Target, a response regulator: MTYTMLIVDDSRVSRLMIRTLVATQRPHWHFLEASNTQEAIDHAIRESIQLAAMDLNTSSIDGFEAARQLHALQDDTKIVLLTANVEQSVRERAQHAQLHFIGKPVTEQTVADMLAIAEG

Starting nanobody binder, numbered sequentially along its chain: QVQLVESGGGLVQAGGSLRLSCAASGFDGRVWRMEWYRQAPGKEREGVARIVDDGHGTRYADSVKGRFTISRDNAKNTVYLQMNSLKPEDTAVYYCNVVIVLVNYRVEEYWGQGTQVTVSA

In silico complex, binder last:
């Protein structure tokens, strides 16, 4: 099984950091990048995705809406929302949507947590 | 505006067959996935069968494998569920579920109103 990870964030620097940290631990994974929801959906139409890491809110991305659309296309995909906003209401919304939630900044430990979600 | 038209339900004796259909219309885009769900009285709604665009993505609930067959006609945007060797425990309201990718890459999900299937002993 080829493991494909999609990284959705409008910041190229953020995507590179996440990709680099994950690839250090999983060098054989295939990586896809999207700077907005439309690019993410375009990838999901063409390829099976096992893990998606999505920035929760930016000027270009509504992470909950992007996750909803991705799950409508591929309901087996594990989705991790990334945010600096750790308010309880955001946690509860993620749990009700069956989404995983990880706080920024992304570190080696948060990558280990993502990999456990993807591979568990 | 998207419309789903379900048909084919009814009353049948155990061991009999029924064929459900669900036709989707009123959109500009492509049907990505079509599914059948069912809900028996007092139970949660469960997935029964699904088919994705080219047929490679067919899946069945364990309780219906070998008895039910899902298929689709892309020219008509219609999904079919052939239900053979029906059992009383197949009695439920059957719901069509359709995922559509619109031409602007907006992904939308729609549910039918349901059609009753009743299997008598």
């Amino acid at each position: 099984m080829t493991y494909t990870m999609l990284i959705v964030d409008d910041s190229r620097v953020s995507r590179l950091m996440i990709r680099t940290l994950v690839a250090t631990q999983r060098p054989h994974w295939h990586f896809l990048e999207a700077s907005n929801t439309q690019e993410a959906i375009d990838h999901a139409i063409r390829e099976s995705i096992q893990l998606a890491a999505m920035d929760l809110n930016t000027s270009s991305i509504d992470g909950f809406e992007a996750a909803r659309q991705l799950h409508a296309l591929q309901d087996d995909t594990k989705i991790v929302l990334l945010t600096a906003n750790v308010e309880q209401s955001v946690r509860e919304r993620a749990q009700h949507a069956q989404l995983h939630f990880i706080g920024k900044p992304v570190t080696e430990q948060t990558v280990a947590d993502m990999l456990a979600i993807a591979e568990g | 505006q998207v419309q789903l038209v379900e048909s084919g339900g009814g009353l049948v004796q155990a061991g009999g067959s029924l064929r459900l259909s669900c036709a989707a219309s009123g959109f500009d885009g492509r049907v990505w996935r079509m599914e059948w769900y069912r809900q028996a009285p007092g139970k949660e709604r469960e997935g029964v069968a699904r088919i994705v665009d080219d047929g490679h993505g067919t899946r069945y609930a364990d309780s219906v494998k070998g008895r039910f067959t899902i298929s689709r006609d892309n020219a008509k945007n219609t999904v079919y569920l052939q239900m053979n060797s029906l059992k009383p425990e197949d009695t439920a309201v059957y719901y069509c579920n359709v995922v559509i990718v619109l031409v602007n890459y907006r992904v939308e999900e729609y549910w039918g109103q349901g059609t009753q299937v009743t299997v008598s002993a």

All structures and binding effects here are computed, not measured, and reflect a prediction model's assessment of the interface.

## Design 1

Problem: The binder's D54, in CDR2, has no steady target contact. Its R106, in CDR3, forms a salt bridge with target E65 but lies near target R68. What do D54->R and R106->Y do?

Solution: The modelled interface improves, making this the parent sequence. R54 grazes target I45, while Y106 hydrogen-bonds to target E65 and rests against Q69. Relieving repulsion from R68 may help, though neither swap is tested alone.

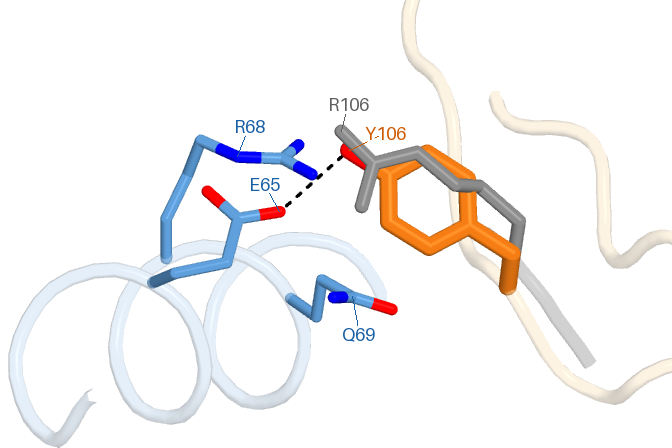
R106->Y near target E65, R68 and Q69, with the old side chain gray, the new orange and target residues blue. In every panel, a dashed line is a polar contact in that particular model; some don't hold up in repeat predictions, and the text doesn't count them.

## Design 2

Problem: Binder L102, in CDR3, makes no lasting target contact. Does L102->Y matter?

Solution: Predicted affinity is higher, and the swap is kept. Y102 has no steady contact either, so the effect may be indirect: binder E108 gains a salt bridge with target R68, while binder Y106 loses its hydrogen bond to E65.

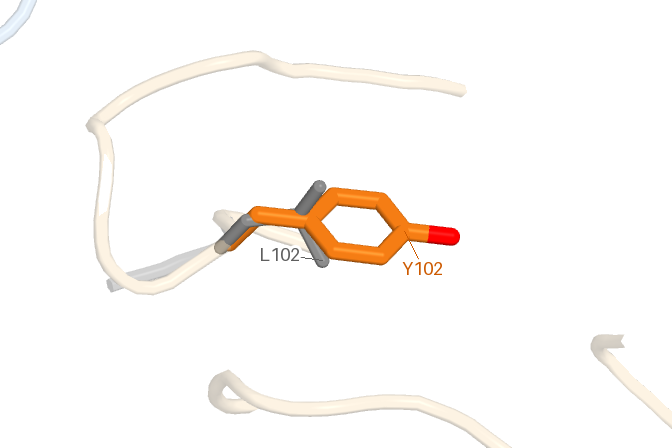
L102->Y, with no target residue close enough to draw.

## Design 3

Problem: Binder Y105 lies against the target's helical Q38, I41, D42 and I45, hydrogen-bonding to D42. What follows from Y105->R?

Solution: Predicted affinity is about the same, so the parent sequence stays. R105 contacts Q38, I41 and D42, and its salt bridge with D42 may offset losing the ring.

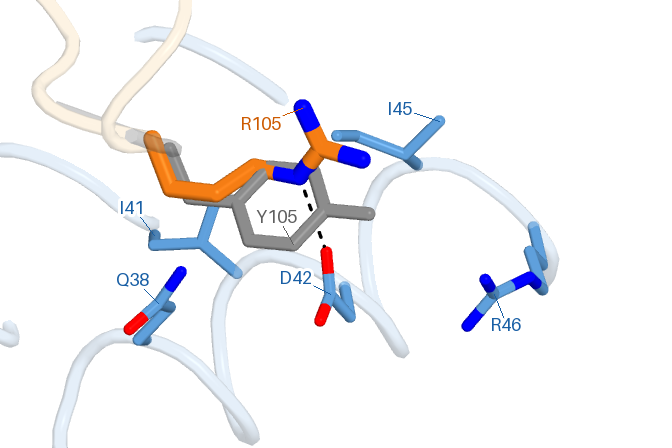
Y105->R beside target Q38, I41, D42, I45 and R46.

## Design 4

Problem: Binder R30 and R54 graze target I45, R50 pairs with target D75, and Y106 leans on target Q69. How do R30->E, R50->K, R54->D and Y106->N fare?

Solution: The modelled interface deteriorates sharply, and the swaps are dropped. The binder has no reliable placement, so contacts cannot reveal which is responsible.

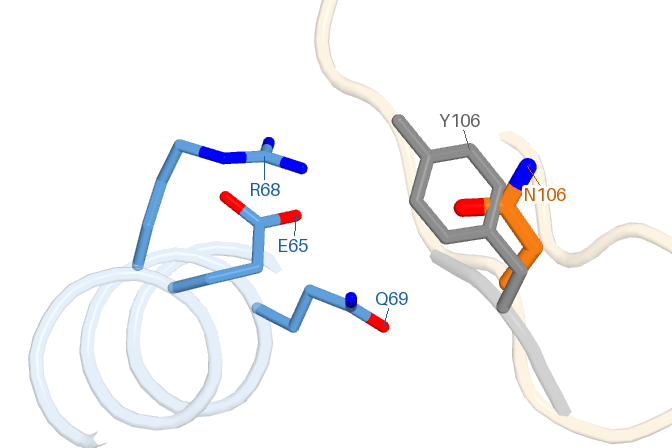
Y106->N near target E65, R68 and Q69.

## Design 5

Problem: Binder V101, in CDR3, lightly touches target I45 and L73. What happens with V101->Y?

Solution: This is a far poorer predicted binder, with no dependable pose, and is discarded. The space beside these hydrophobic residues may be too tight for a ring.

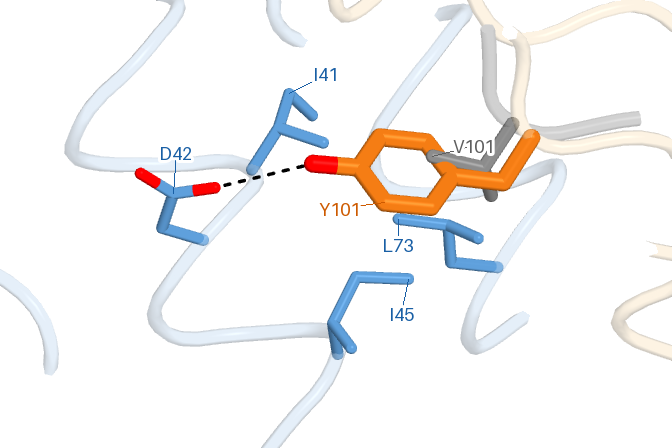
V101->Y with target I41, D42, I45 and L73.

## Design 6

Problem: Binder V52, in CDR2, lacks a steady target partner. What does V52->N change?

Solution: The modelled interface holds level, and the parent sequence stands. N52 also finds no partner, which probably explains the indifference.

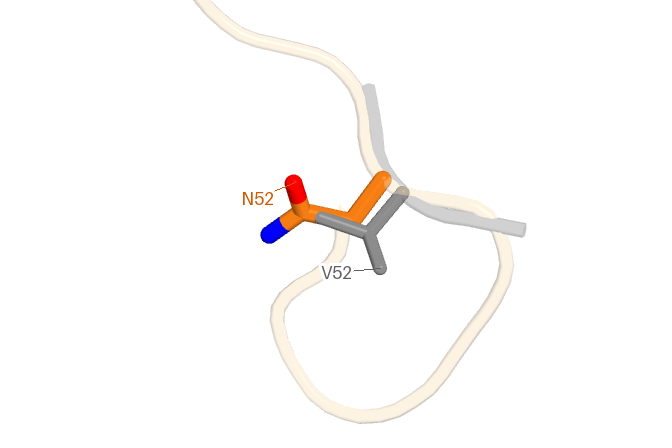
V52->N, with no target residue within drawing range.

## Design 7

Problem: Binder V101 skims target I45 and L73. What is the effect of V101->W?

Solution: The swap is predicted to destabilize the complex greatly and is not kept. No trustworthy pose emerges, and as with tyrosine, excess bulk is the likely cause.

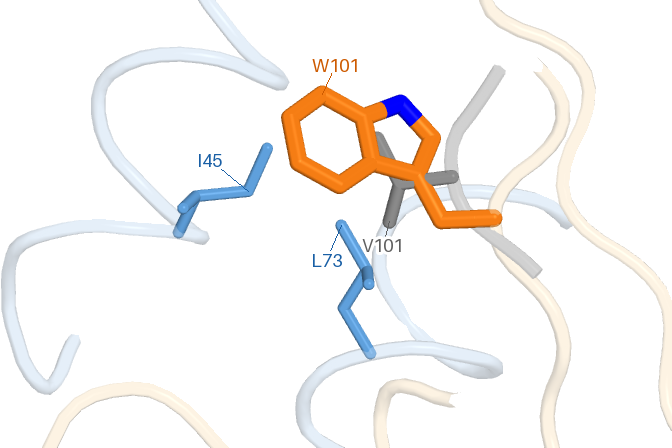
V101->W beside target I45 and L73.

## Design 8

Problem: Binder N104 makes a backbone hydrogen bond with target Q38, and Y105 covers target Q38, I41, D42 and I45. What about N104->D with Y105->R?

Solution: Predicted affinity hardly moves, leaving the parent sequence in place. D104 only brushes Q38, while R105 covers the same patch and forms a salt bridge with D42. Gain and loss may cancel.

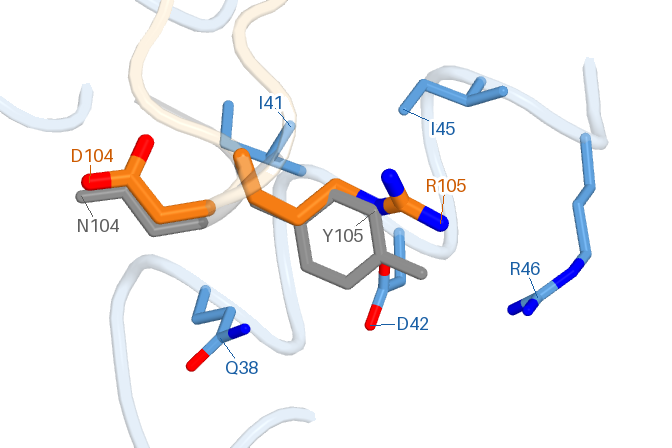
Y105->R and N104->D with target Q38, I41, D42, I45 and R46.

## Design 9

Problem: Binder D28, in CDR1, has no stable contact, while Y105 lies along the target helix bearing D42. What comes of D28->T with Y105->R?

Solution: This is a comparable predicted binder and is not adopted. T28 remains unengaged, and R105 appears to stand in for tyrosine, preserving its packing and pairing with D42.

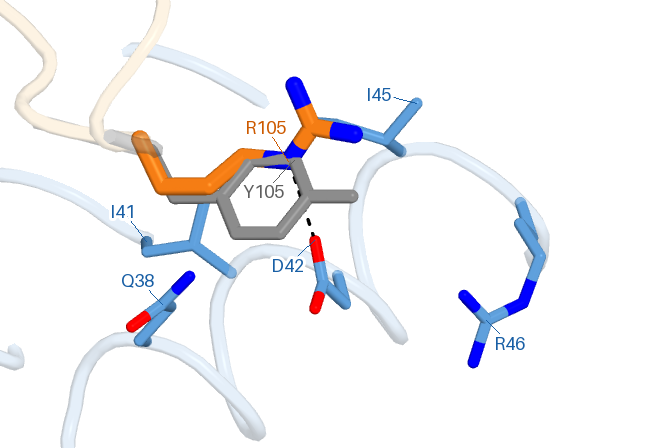
Y105->R against target Q38, I41, D42, I45 and R46.

## Design 10

Problem: Binder V107 nestles among target I41, Q69 and L73, with backbone hydrogen bonds to R68 and Q69. Binder R50, N104 and Y106 meet target D75, Q38 and Q69, respectively. What do R50->H, N104->M, Y106->T and V107->W do?

Solution: Predicted affinity is much lower, and all are dropped. The pose is uncertain, but crowding by tryptophan and loss of the D75 salt bridge are possible causes.

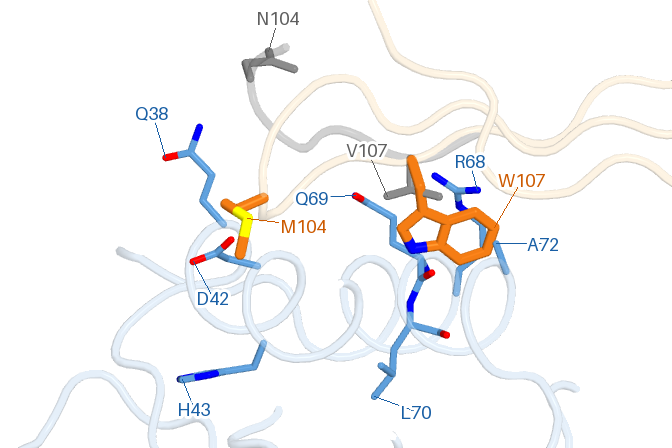
V107->W and N104->M overlaid on the earlier pose, with target Q38, D42, H43, R68, Q69, L70 and A72.

## Design 11

Problem: Binder Y105 spans target Q38, I41, D42 and I45, and Y106 rests on target Q69. How does Y105->R with Y106->P turn out?

Solution: Predicted affinity is roughly unchanged, and the parent sequence remains. Yet R105 has no steady contact, P106 only grazes target E65, R68 and Q69, and binder V107 loses target I41. These losses do not explain the level outcome.

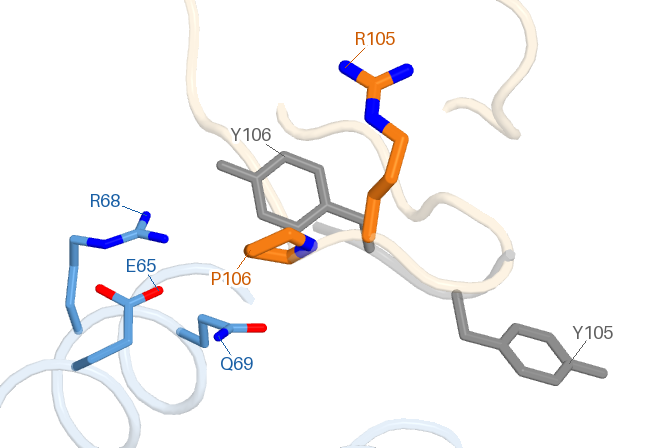
Y105->R and Y106->P near target E65, R68 and Q69, with the old binder overlaid on the new pose.

## Design 12

Problem: Binder R30 brushes target I45, V52 is unengaged, N104 hydrogen-bonds to target Q38, and Y105 covers the patch around target D42. What results from R30->F, V52->N, N104->D and Y105->R?

Solution: Together they are predicted to stabilize the complex, and all enter the parent sequence. F30 settles against I45, N52 stays unengaged, D104 grazes Q38, and R105 covers the patch with a salt bridge to D42. Binder R33 gains a hydrogen bond to the backbone of target L73. The other swaps were neutral earlier, so hydrophobic packing by F30 is a plausible contributor, but it is never tested alone.

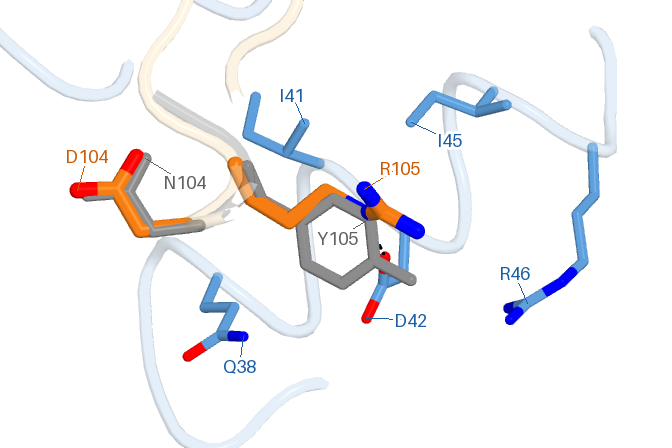
Y105->R and N104->D beside target Q38, I41, D42, I45 and R46.

## Design 13

Problem: Binder Y106 contacts target Q69, and V107 sits among target I41, Q69 and L73. Where do Y106->E and V107->M lead?

Solution: The modelled interface deteriorates severely, with no credible pose, and neither is kept. Glutamate might repel target E65, or methionine might overfill valine's site.

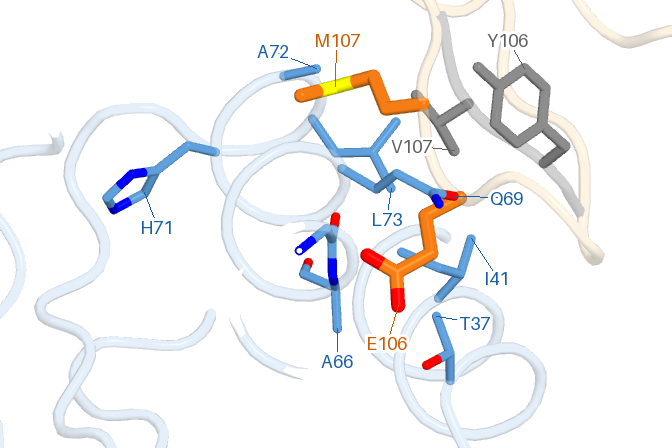
V107->M and Y106->E overlaid on the earlier pose, with target residues including I41, E65, Q69 and L73.

## Design 14

Problem: Binder V101 skims target I45 and L73, and D104 skims target Q38. Binder R105 and E108 pair with target D42 and R68, respectively. What follows V101->H, D104->A, R105->S and E108->N?

Solution: A much poorer predicted binder results and is set aside. It cannot be placed reliably. Removing the salt bridges or adding a ring at 101 could each contribute.

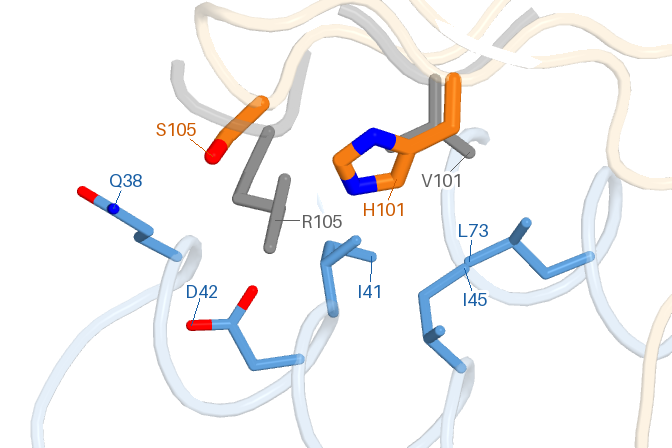
R105->S and V101->H with target Q38, I41, D42, I45 and L73.

## Design 15

Problem: Binder D104 makes glancing contact with target Q38. What does D104->Y do?

Solution: Predicted affinity is lower, so aspartate stays. Y104 touches Q38 just as lightly, and the contacts leave the decline unexplained.

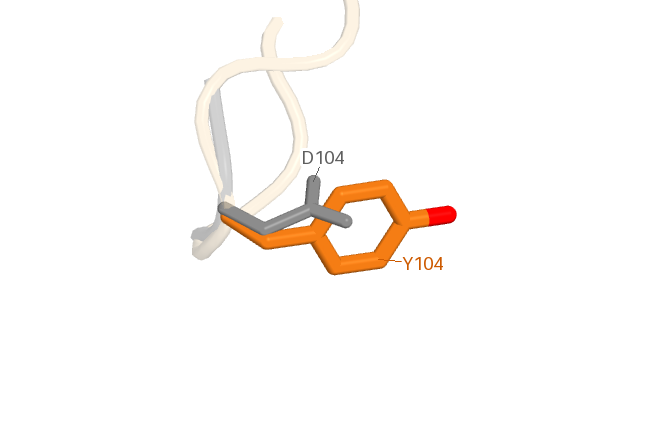
D104->Y, with no target residue near enough to show.

## Design 16

Problem: Binder V107 fits against target I41, Q69 and L73, with backbone hydrogen bonds to R68 and Q69. How does V107->I fare?

Solution: Predicted affinity is far lower, and valine is retained. I107 keeps those contacts, but binder Y106 no longer rests on Q69. The extra carbon may nudge the loop in a snug site.

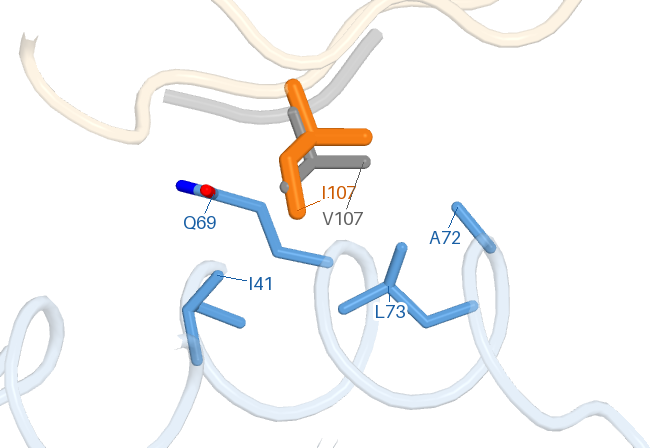
V107->I among target I41, Q69, A72 and L73.

## Design 17

Problem: Binder Y106 leans on target Q69. What does Y106->P do alone?

Solution: It is predicted to destabilize the complex strongly and is dropped. P106 still meets Q69, but binder R105 loses its packing against target Q38, I41 and D42. Proline may reshape the loop, since R105 also disengages in design 11, though why that earlier background tolerates it is unclear.

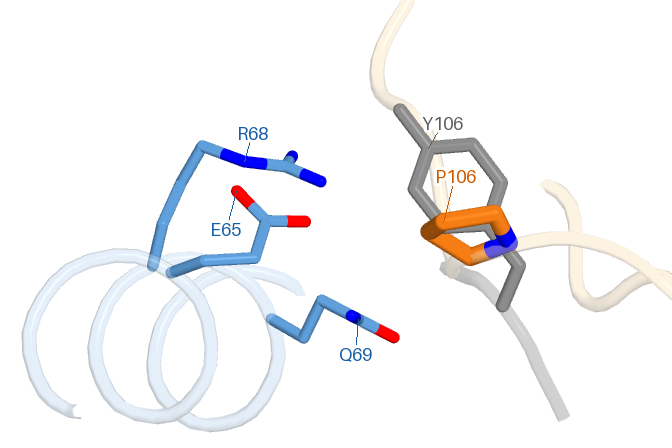
Y106->P near target E65, R68 and Q69.

## Design 18

Problem: Binder Y106 touches target Q69, while V107 contacts target I41, Q69 and L73 and makes backbone hydrogen bonds. What happens with Y106->F and V107->P?

Solution: The modelled interface deteriorates greatly, and the parent sequence stands. No convincing pose remains. Proline lacks an amide hydrogen and may disrupt the backbone bonding, but the swaps are not separated.

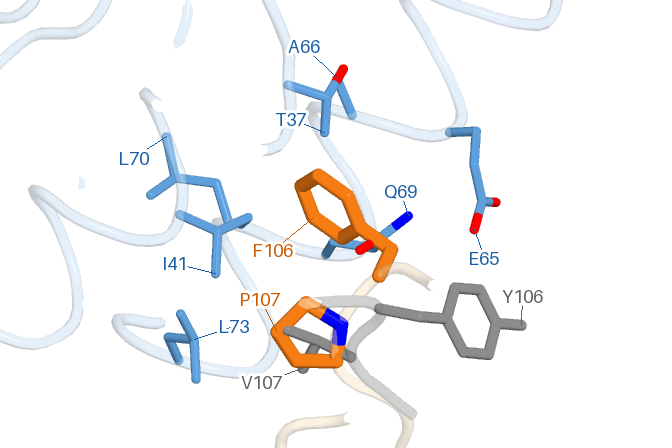
Y106->F and V107->P overlaid on the earlier pose, with target residues including I41, E65, Q69 and L73.

## What the predictions favor

The best overall is design 12: QVQLVESGGGLVQAGGSLRLSCAASGFDGFVWRMEWYRQAPGKEREGVARINDRGHGTRYADSVKGRFTISRDNAKNTVYLQMNSLKPEDTAVYYCNVVIVYVDRYVEEYWGQGTQVTVSA

It carries R30->F, V52->N, D54->R, L102->Y, N104->D, Y105->R and R106->Y. It is a far better predicted binder than the start, with a moderately confident modelled interface.

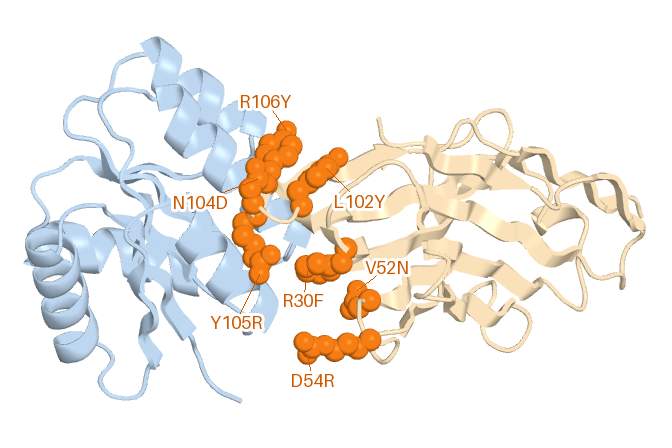
The final complex, with the target pale blue, the binder pale orange and changed side chains as orange spheres.

The predictions favor hydrophobic cover for the target's helices: aromatic binder F30 and W32 on target I45, W32 and compact V107 on target L73, and V99 on target A72. Around these, binder R50, R105 and E108 complement the charges of target D75, D42 and R68, although tyrosine serves about equally at 105. Binder W32 and R33 hydrogen-bond to the target backbone, Y106 rests on target Q69, and Y102 seems to help indirectly.

In the binder, the predictions argue against large rings at 101, tyrosine at 104, proline at 106 in the final background, and even slight enlargement of V107.